Scientist: The target is a polyketide cyclase from an unclassified Rhizobacter, possibly a single domain of it, and the binder is a 68-residue minibinder.

Target sequence: MLQDVRIVTTSIAVPWQVVYEFARQPSLLPQWASGLAAGIVEEDGRWFGDSPMGRVQIEMAPDNPYGVLDHDVTLPDGTVFSNPMRAVANGDGCELSFTVFRADGVDSAQFEKDCAHVAGDLQALKRLMESRAHR

Starting binder: MEELIREYRRRFDEAKDDGFGPLSSPVEVFFNRLLEEARRADREGSSEELRKALRDIEEFIERVARAR

Backbone model:
């Protein structure tokens, strides 16, 4: 059975390779993902953050030449949320996408709000990338 | 009960605002689970369980507000 889905995108005026290299580093998530502002720590090659739900693990896709920024979030109870995320070329810049699936039990209004929050995340990353490029 | 849940949703939406990165969807799902626990406790008439469920919702909203 298929889930409802939204692909949230933003265009960033920075080469896609630069966006990819920044966004794939878990240690840099606190700079644009406000829910992780308390920080991200590395333990034995694995990355963890304190969250309102407890301590979560964040696992990035391996380094790759295709702009794949897919990552998994694992909650303390073992529940896994997968976030497909991609950076591709858009002219001299980047088109960044984040795929949001509607989880079981989430109604349409909640799903729309979740997509809006993801859009805010992508705008924060866009602003950060573009401001760094002007320095 | 449903009036109270609507108020908790309003407060949660305000507390979450934006910018949760990879945690955006997990936080939504976790909050929805807490609301369902309150609905269940209310349906079953358990005052003790309902009081706990409402406290858990309150505390979660506060943690979300502090995390953003």
């Amino acid at each position: 059975m298929l889930q409802d889905v939204r692909i949230v995108t933003t265009s960033i005026a920075v080469p896609w390779q630069v966006v990819y290299e920044f966004a794939r580093q878990p240690s840099l998530l606190p700079q644009w993902a406000s829910g992780l502002a308390a920080g991200i720590v590395e333990e034995d090659g694995r990355w963890f953050g304190d969250s309102p739900m407890g301590r979560v693990q964040i696992e990035m896709a391996p380094d790759n030449p295709y702009g794949v920024l897919d990552h998994d979030v694992t909650l303390p109870d073992g529940t896994v949320f997968s976030n497909p995320m991609r950076a591709v070329a858009n002219g001299d810049g980047c088109e960044l996408s984040f795929t949001v699936f509607r989880a079981d039990g989430v109604d349409s209004a909640q799903f729309e709000k979740d997509c809006a929050h993801v859009a805010g995340d992508l705008q924060a990353l866009k602003r950060l990338m573009e401001s760094r490029a002007h320095r | 009960m449903e009036e109270l849940i609507r108020e908790y949703r309003r407060r949660f939406d305000e507390a979450k605002d934006d910018g949760f990165g990879p945690l955006s969807s997990p936080v939504e799902v976790f909050f929805n689970r807490l609301l369902e626990e309150a609905r269940r406790a209310d349906r079953e008439g358990s005052s003790e369980e309902l009081r706990k469920a409402l406290r858990d919702i309150e505390e979660f909203i506060e943690r979300v507000a502090r995390a953003r």

What is the site like?

Colleague: The target offers a largely nonpolar patch, including Pro52, Met53, Val73 and Phe81, beside a polar helix bearing Gln110, Asp114, His117 and Asp121. The binder meets it with three helices and the loop joining the first two. All structures here are computed, and every verdict on binding is a prediction from a modeled interface, never a measurement.

Scientist: The first trial is Val27→Leu + Glu28→Thr, in the binder's second helix. How does it compare with the start?

Colleague: It ranks better and becomes the reference, the design to beat. Val27 touches the target's Met53, while the longer leucine also reaches Pro52. Glu28 puts a negative charge beside the target's Asp114; threonine instead hydrogen-bonds to it and rests against Val106 and Gln110. The binder's Arg9 also gains a salt bridge to Asp107. Relieving repulsion plausibly helps, but the swaps share the credit.

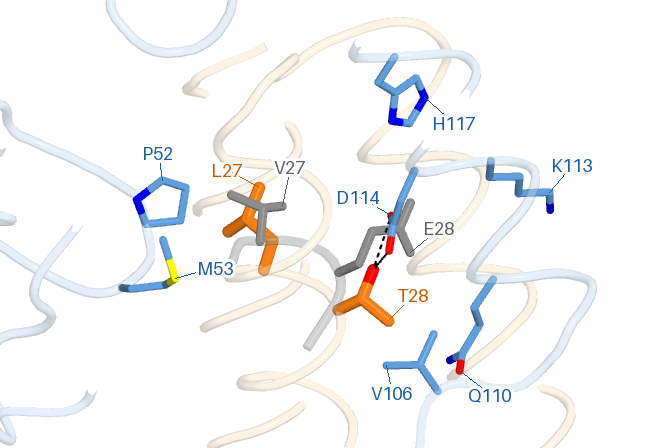
Val27→Leu + Glu28→Thr near the target's Pro52, Met53 and Asp114, with old side chains gray, new ones orange and target residues blue. Only one of the repeated predictions is pictured each time, with dashes for its possible hydrogen bonds; some don't hold up in repeat predictions, and the text doesn't count them.

Scientist: What about Asp18→Glu, in the binder's loop?

Colleague: That is predicted to be harmless but no improvement, so the reference stands. Either acid only grazes the target's His117, and the extra length finds no partner.

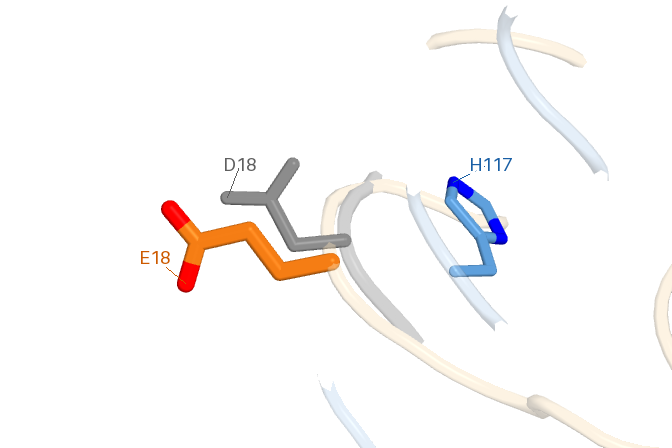
Asp18→Glu beside the target's His117.

Scientist: And Phe60→Trp, in the third helix?

Colleague: It ranks far worse. Both rings lie against the target's Pro52 and Met53, while the binder's Leu23 trades Val73 for Gly35. The larger ring may disturb neighboring packing, though the contacts hardly explain so large a drop.

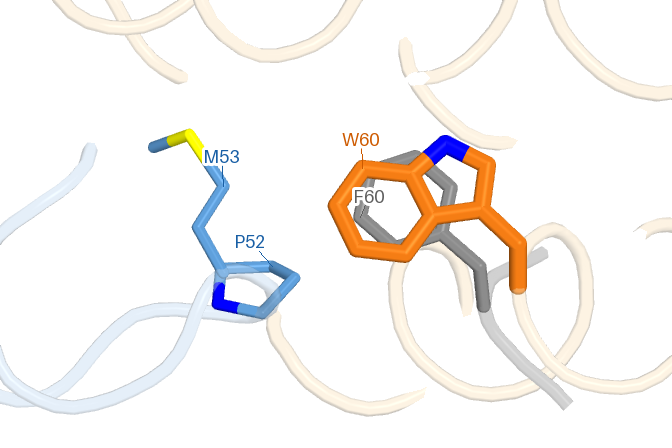
Phe60→Trp with the target's Pro52 and Met53.

Scientist: How does Arg33→Ile fare, in the second helix?

Colleague: The prediction is that it is harmful. Arginine forms a salt bridge with the target's Asp77 and a hydrogen bond with Thr79. Isoleucine, short and uncharged, can make neither and has no lasting contact, which probably accounts for the loss.

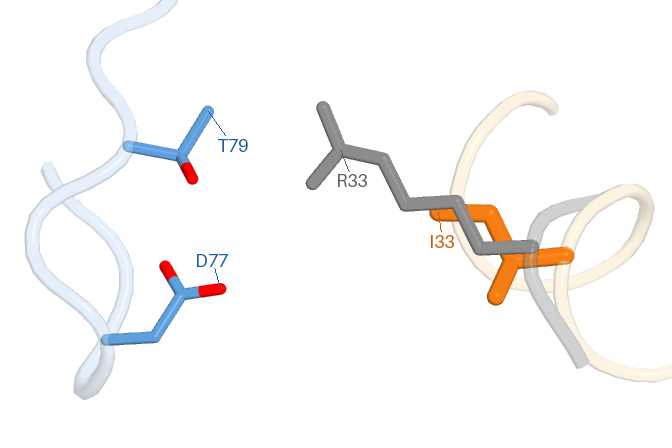
Arg33→Ile with the target's Asp77 and Thr79.

Scientist: Next is Phe20→Gln + Pro26→Leu, spanning the loop and second helix.

Colleague: The pair ranks worse. Phe20 lies against the target's Gly35 and bonds through its backbone to Ser34, whereas glutamine only brushes them. Leu26 adds Val73 to proline's contacts with Met53 and Phe81, but the binder's Leu23 loses Val73 and Leu36. Either swap could be responsible.

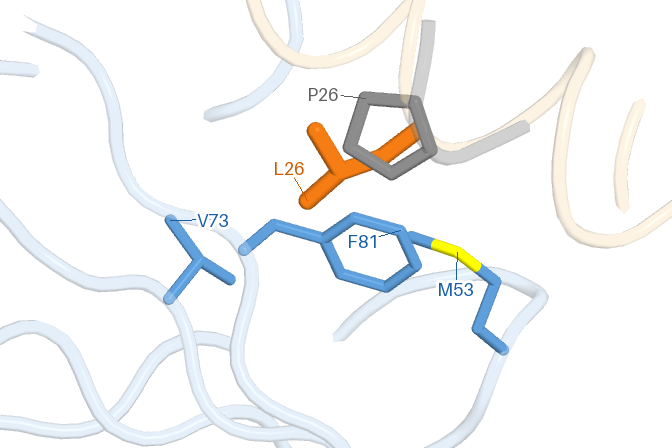
Pro26→Leu among the target's Met53, Val73 and Phe81.

Scientist: What happens with Asn32→Asp, also in the second helix?

Colleague: It is predicted to be harmful. Asparagine hydrogen-bonds to the target's Gln110 and the backbone of Gly105. Aspartate has a similar shape but lacks the amide's hydrogen donor, a likely reason both bonds disappear. The binder's Arg9 also loses its contacts.

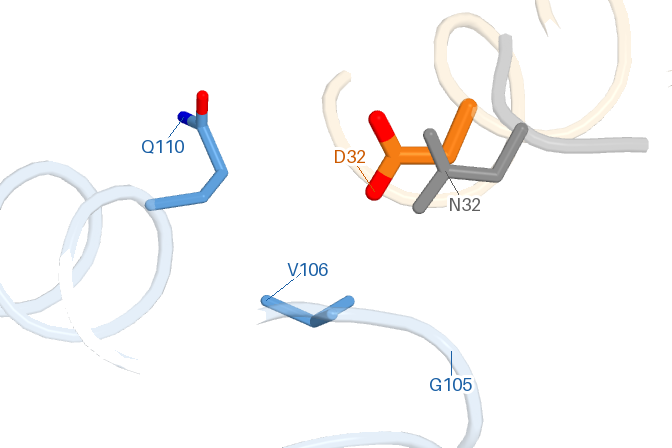
Asn32→Asp near the target's Gly105, Val106 and Gln110.

Scientist: And Thr28→Asn?

Colleague: This ranks worse. Asparagine keeps the hydrogen bond to the target's Asp114 and still touches Gln110, but gives up Val106. The binder's first helix loses contacts too. The hydrogen bond alone seems insufficient; threonine's methyl group may supply useful nonpolar packing.

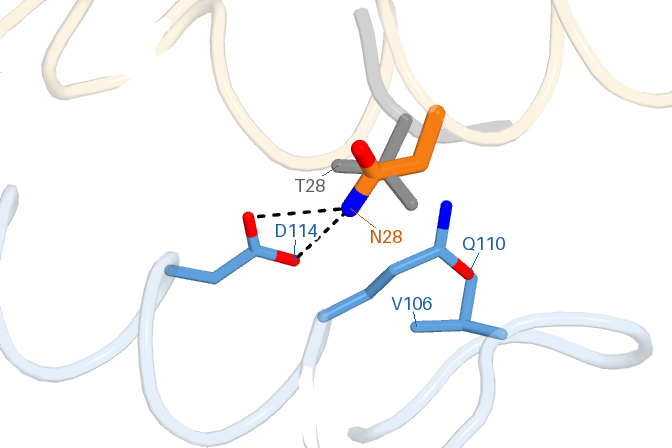
Thr28→Asn with the target's Val106, Gln110 and Asp114.

Scientist: How about Leu27→Ile + Phe30→Tyr, a helical turn apart?

Colleague: Together they are predicted to be harmless, with no gain, and the reference stays. Isoleucine covers the target's Pro52 and Met53 as leucine does, and tyrosine keeps the ring contact with Met53. These conservative swaps appear to preserve the nonpolar surface.

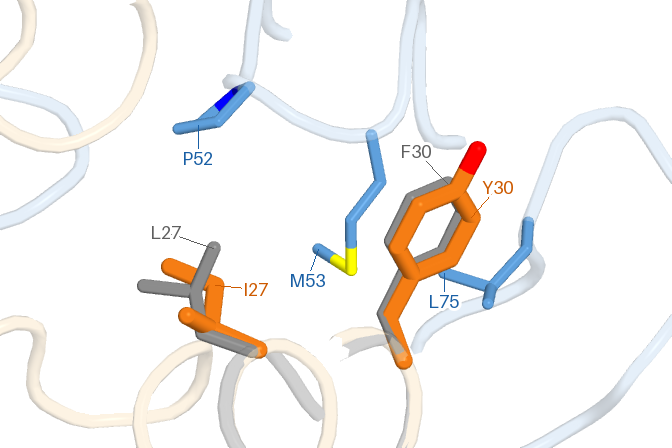
Leu27→Ile + Phe30→Tyr near the target's Pro52, Met53 and Leu75.

Scientist: What does Thr28→Met + Phe30→Lys do?

Colleague: It ranks far worse. Methionine touches the target's Gln110 and Asp114 but loses threonine's hydrogen bond and its Val106 contact. Lysine still meets Met53, yet brings a charge to a greasy patch. Both look costly, and their shares cannot be separated.

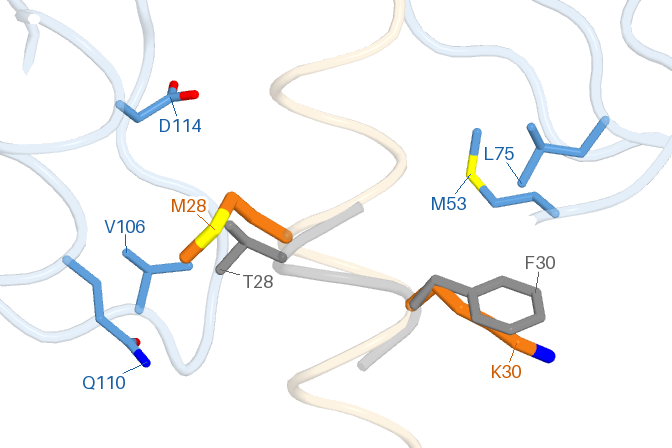
Thr28→Met + Phe30→Lys with the target's Met53, Val106 and Asp114.

Scientist: Then comes Pro26→Phe + Phe60→Tyr, in the second and third helices.

Colleague: That combination is predicted to be harmful. Phe26 adds the target's Val73 to proline's partners, and Tyr60 keeps Pro52 and Met53. However, the binder's Arg9 and Asp13 lose their hold on Asp107, Gln110 and Lys113. Added bulk may shift the binder, though neither swap is isolated.

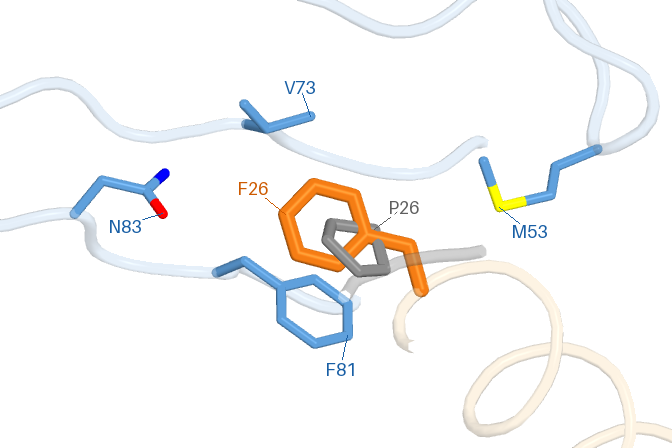
Pro26→Phe among the target's Met53, Val73, Phe81 and Asn83.

Scientist: And Leu23→Tyr, at the start of the second helix?

Colleague: It ranks far worse. Tyrosine meets the target's Leu36 and Val73 just as leucine does, while the binder's Arg9 loses its contacts. A large ring with a hydroxyl may fit this nonpolar recess poorly, but the contacts leave the size of the penalty unexplained.

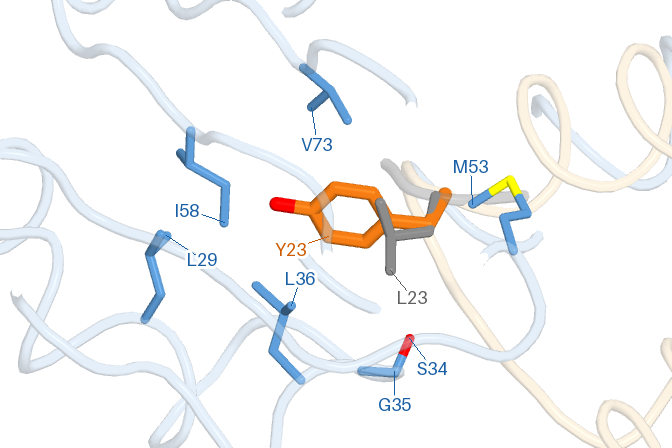
Leu23→Tyr surrounded by the target's Leu29, Leu36, Met53 and Val73.

Scientist: What of Gly19→Tyr, in the loop?

Colleague: A harmful swap, by prediction. Glycine's backbone hydrogen-bonds to the target's His117. Tyrosine drops that bond and settles against Gly35 and Pro52, while the binder's Phe20 moves from Gly35 to Ala33. The loop may need glycine's small size or backbone freedom.

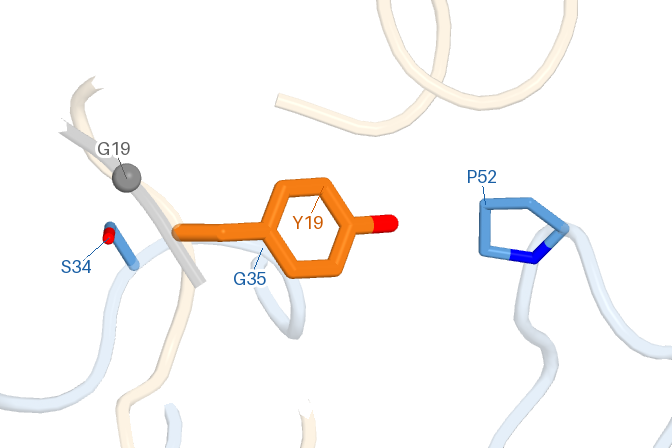
Gly19→Tyr near the target's Ser34, Gly35 and Pro52.

Scientist: How does Phe30→Leu compare?

Colleague: It ranks about the same and is not carried forward. Leucine keeps the target's Met53 and adds Leu75, although the binder's Phe60 loses Met53. An aromatic ring seems unnecessary here.

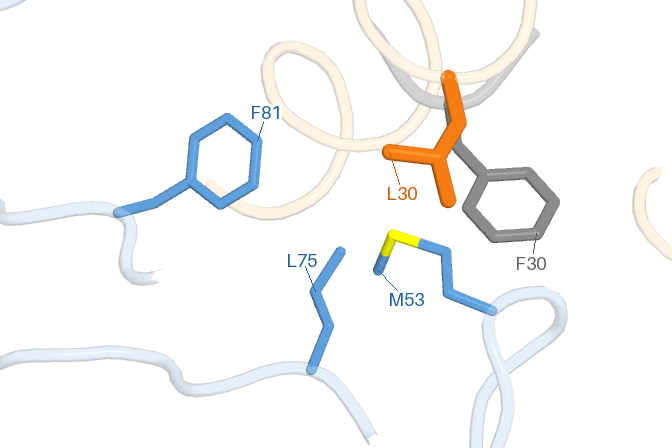
Phe30→Leu with the target's Met53, Leu75 and Phe81.

Scientist: And Ser25→Thr, early in the second helix?

Colleague: It is predicted to be helpful and becomes the reference. Serine only skims the target's Phe81, Phe101 and Asp114, whereas threonine packs against Phe81, presumably through its extra methyl. Nearby, the binder's Pro22 gains a backbone hydrogen bond to Asn83, and Leu23 reaches Met53.

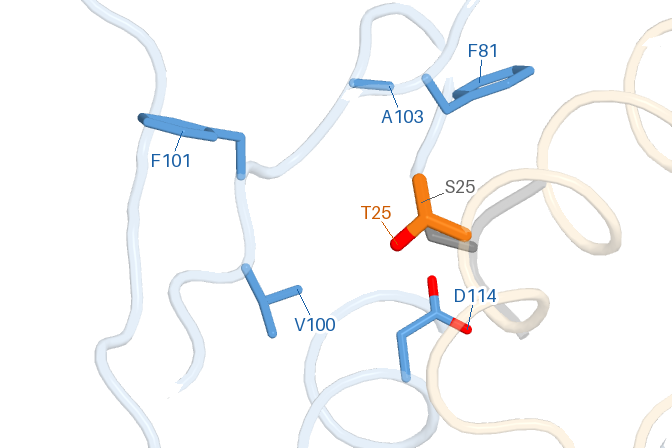
Ser25→Thr near the target's Phe81, Phe101 and Asp114.

Scientist: What about Arg9→Gln + Thr28→Asn, in the first and second helices?

Colleague: This ranks far worse than the new reference. Glutamine loses arginine's salt bridge to the target's Asp107 and scarcely touches Gln110, while Asn28 again gives up Val106. The drop exceeds that of Thr28→Asn alone, suggesting Arg9 matters, though that trial uses an earlier reference.

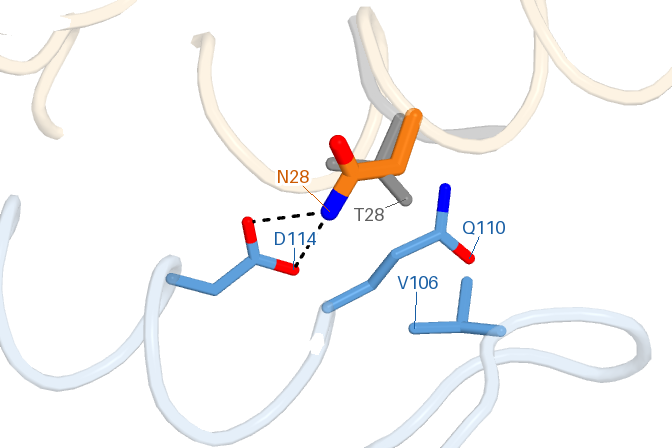
Thr28→Asn beside the target's Val106, Gln110 and Asp114.

Scientist: And Gly19→His + Thr28→Ser?

Colleague: The pair is predicted to be harmful. The backbone bond at position 19 moves from the target's His117 to Ser34. Serine keeps the bond to Asp114 but, lacking threonine's methyl, no longer packs against Val106 or Gln110. Both changes echo earlier losses, so neither takes sole blame.

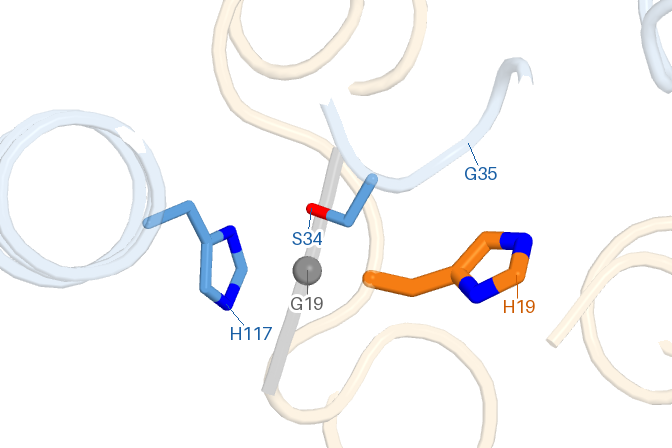
Gly19→His near the target's Ser34, Gly35 and His117.

Scientist: How does Gly19→Tyr fare with Thr25 in place?

Colleague: Again it ranks worse. Tyrosine now lies against the target's Ser34 and bonds to it through the backbone, but the His117 bond goes, as does the link from the binder's Pro22 to Asn83. A second placement with the same outcome strengthens the case for glycine.

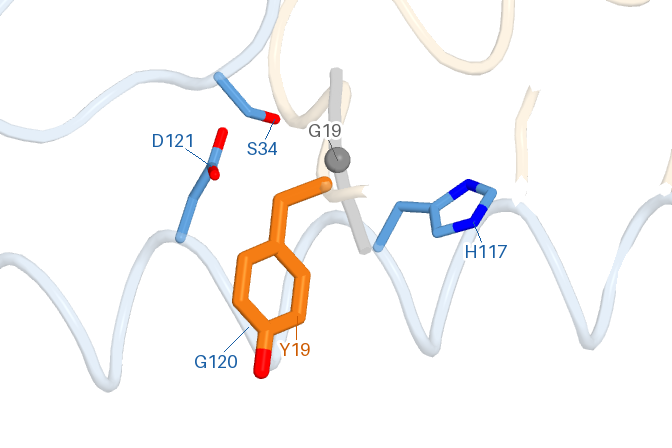
Gly19→Tyr with the target's Ser34, His117, Gly120 and Asp121.

Scientist: Next is Phe20→Leu + Phe31→His, in the loop and second helix.

Colleague: It ranks worse. Leucine retains the contact with the target's Gly35, and histidine loses only a glancing touch on Gln110. Those changes explain little; either phenylalanine might be supporting the binder's own fold.

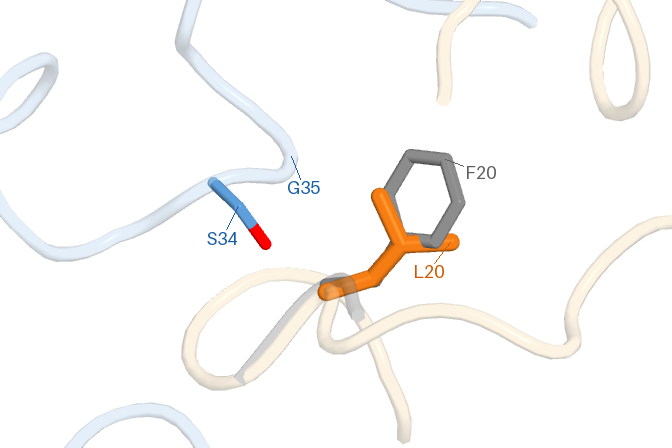
Phe20→Leu beside the target's Ser34 and Gly35.

Scientist: And Glu37→Arg, further along the second helix?

Colleague: This is predicted to be helpful and becomes the reference. Neither side chain makes steady contact with the target. Elsewhere, the binder's Lys16 and Asp18 gain contacts with His117, while Ser24 loses a hydrogen bond to Asp114. Reversing the charge might suit the site's acidic residues at a distance, but no direct contact explains the gain.

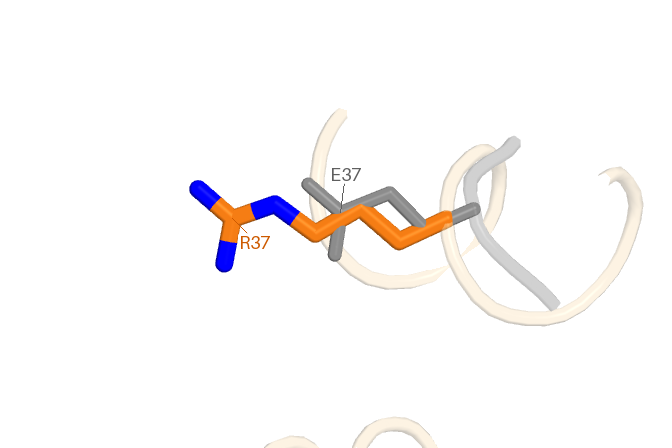
Glu37→Arg, with no target residue close enough to be drawn.

Scientist: Which design is best overall?

Colleague: The one carrying Ser25→Thr + Val27→Leu + Glu28→Thr + Glu37→Arg. It ranks far better than the start, and its predicted interface is confident.

Final binder: MEELIREYRRRFDEAKDDGFGPLSTPLTVFFNRLLERARRADREGSSEELRKALRDIEEFIERVARAR

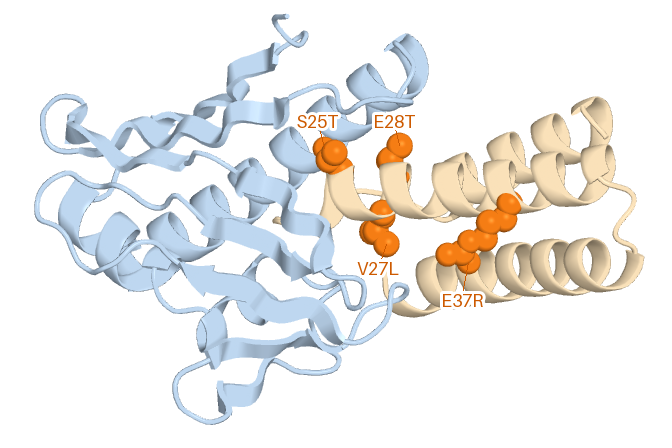
The final complex, with the target pale blue, the binder pale orange and side chains that differ from the start as orange spheres.

Scientist: So what does this target want from a binder?

Colleague: The predictions favor moderately sized nonpolar side chains over the target's Pro52, Met53, Val73 and Phe81: the binder's Leu23, Pro26, Leu27 and Phe60, with some latitude at 27 and 30. Threonine suits both 25, against Phe81, and 28, where it combines packing on Val106 with a hydrogen bond to Asp114.

Around that core, they favor Arg33 facing the target's Asp77, Asn32 bonding to Gly105 and Gln110, and probably Arg9 facing Asp107. Glycine is preferred at the binder's position 19, and arginine over glutamate at 37, for uncertain reasons.

They disfavor larger rings at 23 and 60, bulk at 19 and aspartate at 32. Evidence from paired swaps also cautions against an acid at 28, lysine at 30, and replacing Phe20 or Pro26.